# Antibody Fv mutations at a lysine and proline patch on a DUF2505 protein

A lysine on a helix, held between two acidic side chains of the antibody, was the most distinctive residue of this site. It belonged to the target, a DUF2505 domain-containing protein from Nocardioides. All structures and changes in binding described here came from computation, not from experiment.

Target sequence: MLWSDDLPSDMMSAMKFHKEIRFTGDLDTVFAMLTDKAFREKVAETAGADTWQVTVEERGDGVQAVVDTSQSTAGFPGPAVKVLGSHFDIHQEEDWTSRTEGTMLVTIPGKPGTVRGTVTLRQDGSEVVQTIDADIKVSIPLVGGKIEKLIGSAVGSVLKTQQSVGADWLAG

Starting Fv: VH: EVQLQQSGAELVRPGASVKLSCTASGFTITDYEMHWVKQRPEQGLEWIGRINTKEGDIRYAPKFQDKATITADTSSNTAYLQLSSLTSEDTAVYYCTRDLIGTQFYFDYWGQGTTLTVSS VL: DIQMTQTTSSLSASLGDRVTISCRASQDILDFLNWYQQKPDGTVKLLIYYAKHLESGVPSRFSGSGSGTDYSLTISNLEQEDIATYFCQQAYWYPYTFGGGTKLEIK

Heavy and light chain residues carry the prefixes H: and L:, and target residues have none. Numbering is sequential along each chain and follows no antibody scheme.

The lysine was K82, and its salt bridge partners were H:E33 and H:D99. Light chain aromatics covered the nearby F76 to P79 stretch, L142 and V143. Each candidate was built on and compared with the template, meaning the best design up to that point.

## The K146 edge and the K82 salt bridges

L:D31->K, in CDR-L1, was predicted to bind more weakly. The aspartate had packed against K146 and formed a salt bridge with it. The mutant could not be placed reliably, but setting one lysine against another probably turned attraction into repulsion.

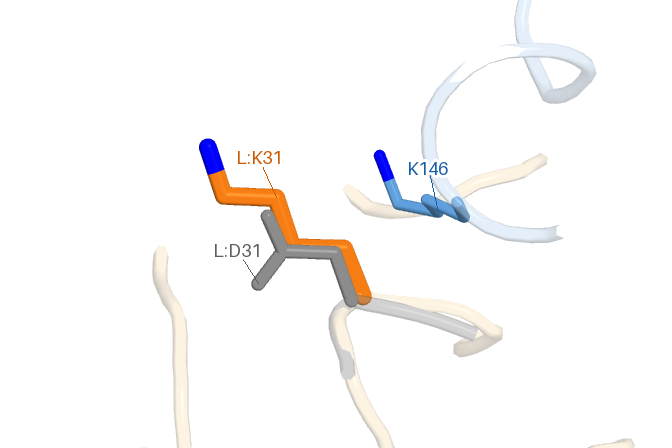
L:D31->K beside K146, with the old side chain gray, the new one orange and target residues blue. Dashes in these pictures mark polar contacts in a single prediction; a bond that most other predictions lack is treated as absent in the text.

H:E33->D with L:F32->Y came out far behind in the prediction. The CDR-H1 glutamate had paired with K82, while the CDR-L1 phenylalanine lay against P79, V143 and K146. A shorter acid may have fallen short of the lysine, or the added hydroxyl may have fitted poorly. With no trustworthy binding geometry, neither could be singled out.

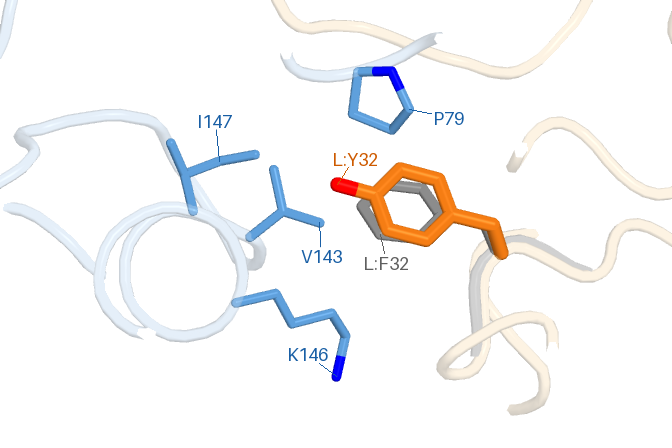
L:F32->Y laid onto the template's pose, with P79, V143, K146 and I147.

H:T103->V with L:L30->A left predicted binding about the same. These CDR-H3 and CDR-L1 positions only grazed I140 and K146, respectively, before and after, which may explain the tolerance. Elsewhere, L:Y50 gained packing on K146 and H:Q104 lost its backbone hydrogen bond to K82.

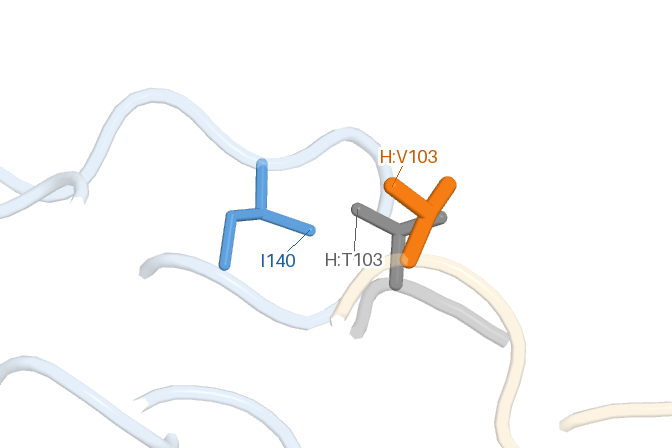
H:T103->V next to I140.

## The proline stretch and its aromatic cover

H:L100->I with L:Y92->D was expected to hurt badly. The CDR-H3 leucine had only brushed K82, but the CDR-L3 tyrosine had covered P77 and P79 and made a backbone-to-backbone hydrogen bond with G78. No dependable pose emerged. A charge against nonpolar proline rings was a plausible cause, although the heavy chain mutation was not tested separately.

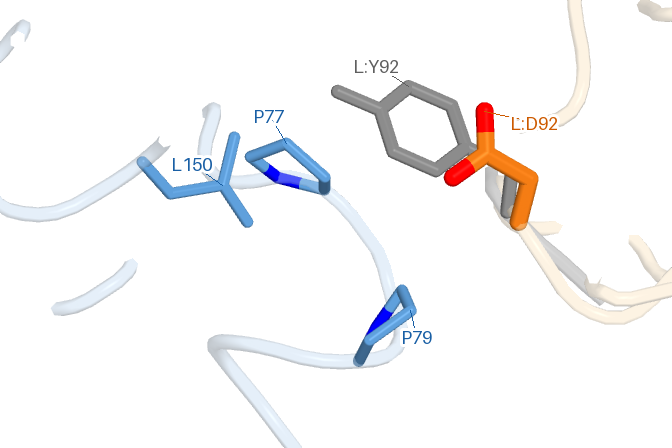
L:Y92->D near P77, P79 and L150.

L:Y94->N, also in CDR-L3, made no appreciable difference to the prediction. The tyrosine had rested on G78 and V81, whereas the asparagine made no lasting contact. That packing apparently contributed little in this template.

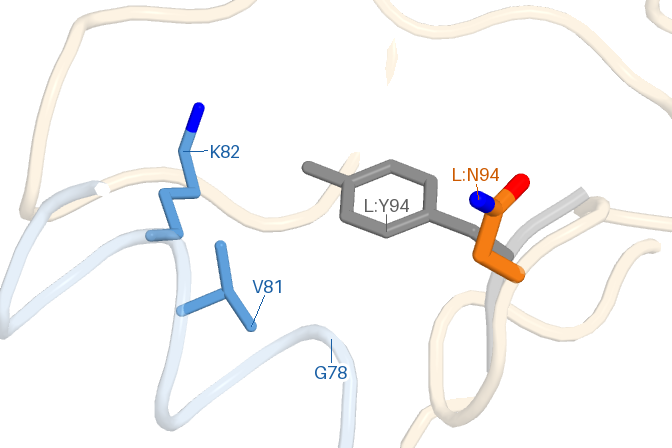
L:Y94->N with G78, V81 and K82.

Combining H:E33->I and L:Y92->I was predicted to destabilize the complex severely, and left its geometry uncertain. Isoleucine could not reproduce the glutamate's salt bridge to K82. At L:92, its branching close to the backbone might have disturbed the proline packing or the G78 hydrogen bond. Either mutation could have been responsible.

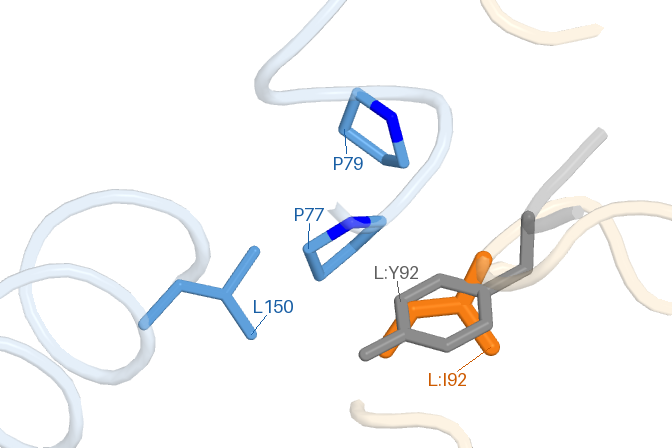
L:Y92->I near P77, P79 and L150.

With L:F32->P alone, the Fv was predicted to bind much more weakly. No credible pose was found, so the explanation remained an inference: proline removed the ring that spanned P79, V143 and K146, and it may also have distorted CDR-L1.

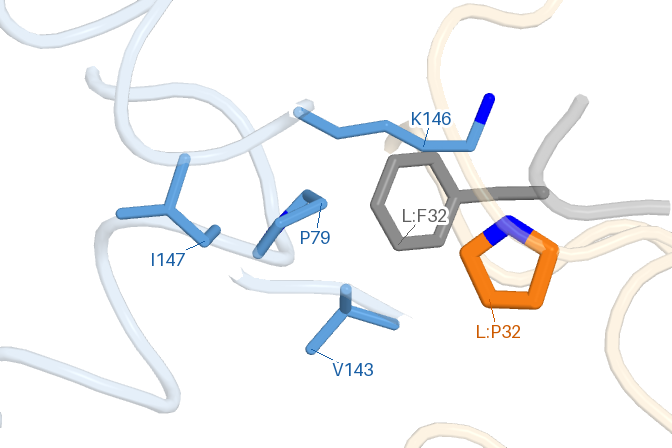
L:F32->P with P79, V143, K146 and I147.

## The heavy chain around V81 and K82

H:F105->M, in CDR-H3, came out ahead in the prediction and became the template. Phenylalanine had packed on P79, K82 and V143. Methionine kept P79 and K82, and touched V143 again in later models. The contacts did not explain the gain, though a flexible nonpolar chain may have fitted this space better than a rigid ring.

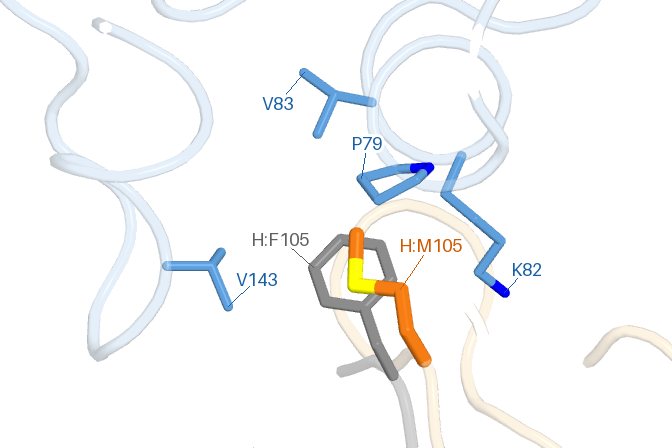
H:F105->M among P79, K82, V83 and V143.

Predicted binding was essentially unchanged by H:R50->L in CDR-H2, and the mutation was not kept. The arginine had only skimmed V81 and the leucine made no consistent contact, suggesting that little depended on this position.

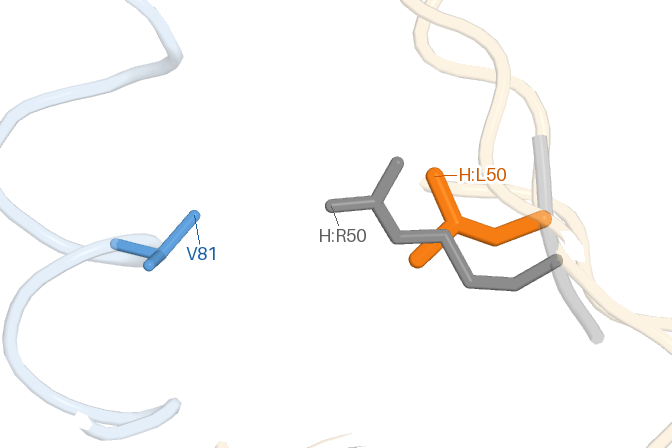
H:R50->L beside V81.

## CDR-L1, CDR-L3 and the adjoining CDR-H3

L:D31->E with L:A91->Y was expected to help, and both were carried forward. In the current template the aspartate still packed on K146 but no longer showed a salt bridge. Glutamate restored it, perhaps through its longer reach. In CDR-L3, alanine's faint contact with G78 and P79 became tyrosine's faint contact with P79 and K82.

Across the interface, H:E55 gained packing on G85, while H:R59 hydrogen bonded to T73 and packed on V81. The benefit could not be divided between the mutations.

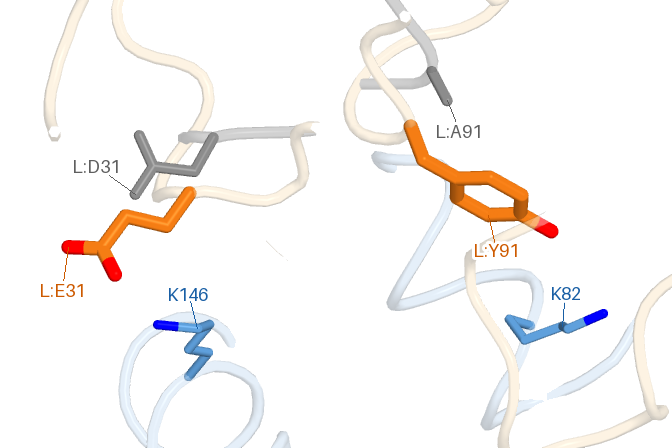
L:D31->E and L:A91->Y with K82 and K146.

L:W93->H, in CDR-L3, came out behind in the prediction. Tryptophan had lain across G75, F76 and P77, but histidine only grazed P77 and G78. The smaller, more polar ring probably left too much of this nonpolar loop uncovered.

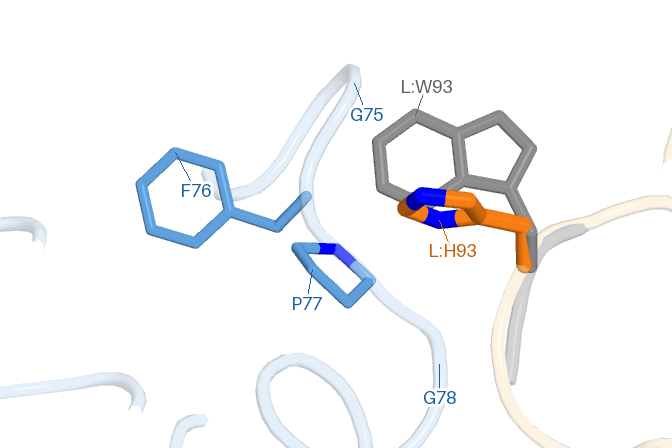
L:W93->H against G75, F76, P77 and G78.

H:M105->Y with L:Y91->D was predicted to destabilize the complex strongly. The new tyrosine kept methionine's packing on P79, K82 and V143 and even added a hydrogen bond to the P79 backbone. The aspartate sat loosely by G78 and P79, while H:E33 lost its packing on K82 and L:Y96 its packing on G78. Crowding by the ring or an unpaired charge at L:91 could have outweighed the new bond.

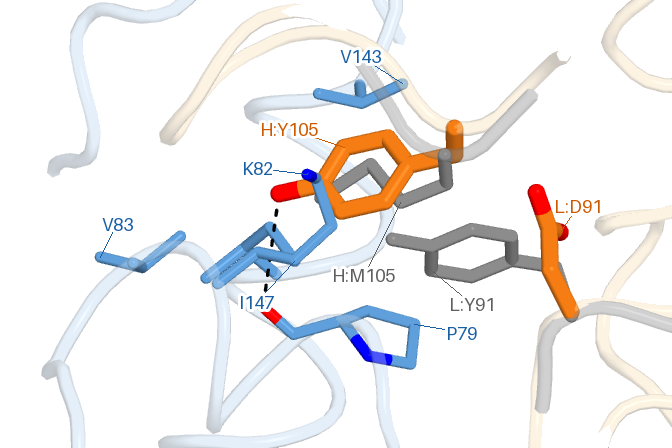
H:M105->Y and L:Y91->D with P79, K82, V83, V143 and I147.

The CDR-H3 pair H:D99->Y and H:G102->Y was also predicted to bind far more weakly. H:Y99 packed on K82 in place of the salt bridge, and H:Y102 reached K111 where glycine had lightly touched K82, V83 and I140. H:E33 lost its salt bridge and packing with K82 too, and L:Y96 slipped off G78. New light chain contacts with K146 and P79 did not compensate. Leaving K82 without acidic partners was the likeliest cause, though replacing glycine may also have strained the loop.

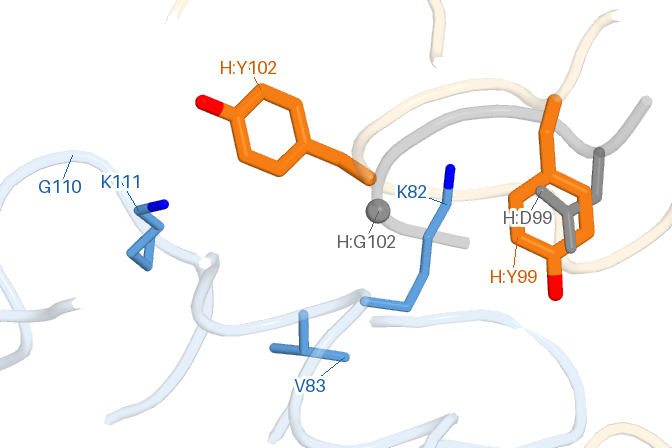
H:D99->Y and H:G102->Y with K82, V83, G110 and K111.

L:Y96->R, in CDR-L3, was expected to hurt a great deal. Tyrosine had packed on G78, which arginine hardly reached, and H:E55 and H:R59 lost their packing on G85 and V81. A flat ring probably suited the exposed glycine backbone better, and a positive charge may have been unwelcome so near K82.

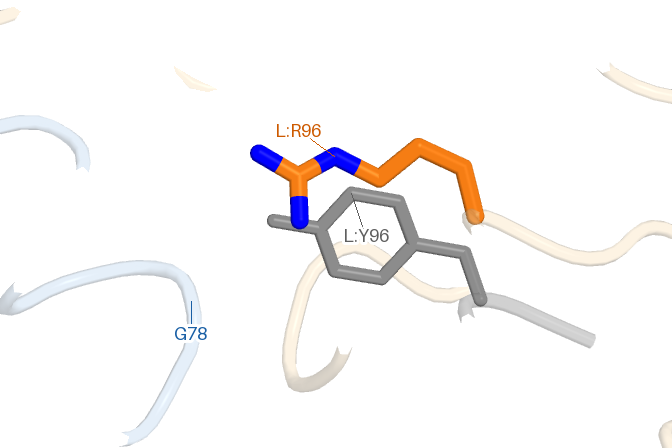
L:Y96->R beside G78.

## CDR-L2 and CDR-L3 along the nonpolar face

L:Y50->I with L:Y92->L was predicted to stabilize the complex and gave the next template. In CDR-L2, packing at L:50 shifted from L142 and V143 to V143 and K146. L:L92 kept the G78 backbone hydrogen bond and the P79 contact, trading P77 for L150. L:L30 also reached L150, L:Y91 settled on K82, and H:R59 gained a hydrogen bond to the T73 backbone.

Aliphatic side chains may have nestled more closely against the helix bearing K146 and L150, though neither mutation was tested alone. Evidently L:92 did not require an aromatic ring.

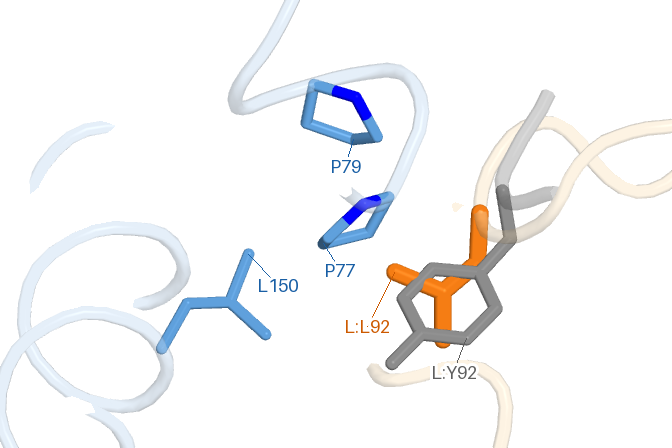
L:Y92->L with P77, P79 and L150.

L:I50->A with L:Y94->F fell behind in the prediction. Alanine lost the packing on V143 and K146, phenylalanine retained tyrosine's contacts with G78 and V81, and H:R59 lost its bond to the T73 backbone. Since L:94 had earlier tolerated asparagine, trimming L:50 seemed the more likely cause, without being proven.

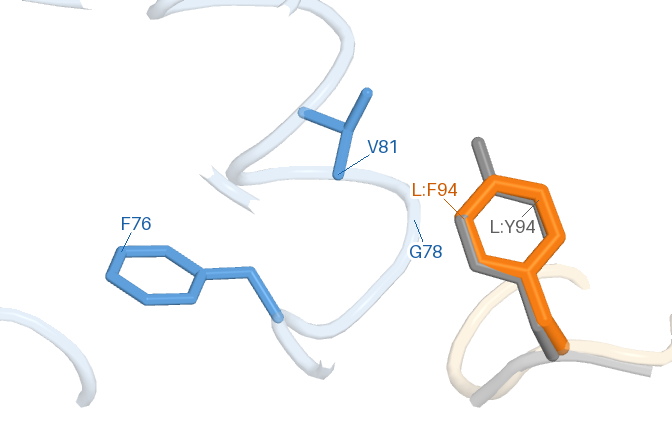
L:Y94->F with F76, G78 and V81.

## What the predictions favored at this site

The best design carried H:F105->M, L:D31->E, L:A91->Y, L:Y50->I and L:Y92->L. It was predicted to bind far more tightly than the starting Fv, with a confidently modelled interface.

Final Fv: VH: EVQLQQSGAELVRPGASVKLSCTASGFTITDYEMHWVKQRPEQGLEWIGRINTKEGDIRYAPKFQDKATITADTSSNTAYLQLSSLTSEDTAVYYCTRDLIGTQMYFDYWGQGTTLTVSS VL: DIQMTQTTSSLSASLGDRVTISCRASQDILEFLNWYQQKPDGTVKLLIYIAKHLESGVPSRFSGSGSGTDYSLTISNLEQEDIATYFCQQYLWYPYTFGGGTKLEIK

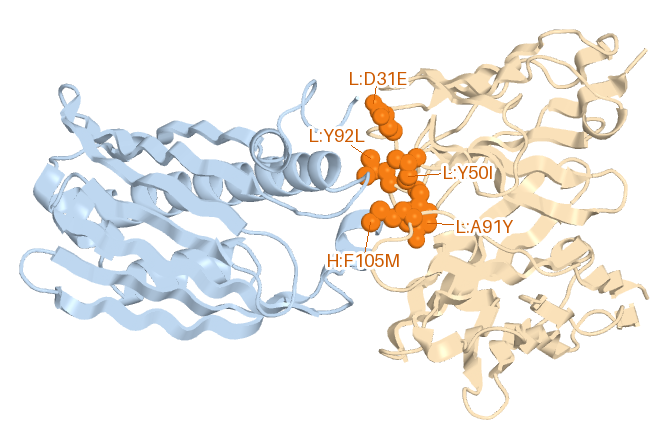
The final complex, with the target pale blue, the Fv pale orange and side chains that differ from the start as orange spheres.

The predictions favored acidic partners for both lysines: H:E33 and H:D99 for K82, and glutamate at L:31 for K146. Between them, they favored nonpolar packing, with flexible H:M105 and aromatic L:F32 on P79 and V143. The F76 to G78 stretch suited broad rings at L:W93 and L:Y96. The best combination also placed L:Y91 against K82, L:I50 against V143 and K146, and L:L92 against P79 and L150 with its G78 backbone bond intact, although each of these arrived in a pair.

H:50 and L:94 appeared tolerant, as did H:103 and L:30 when changed together. The predictions argued against positive charge at L:31 or L:96, proline at L:32 and a smaller polar ring at L:93. Less directly, they disfavored shortening or removing the acids around K82, placing aspartate at L:91 or L:92, and cutting L:50 back to alanine.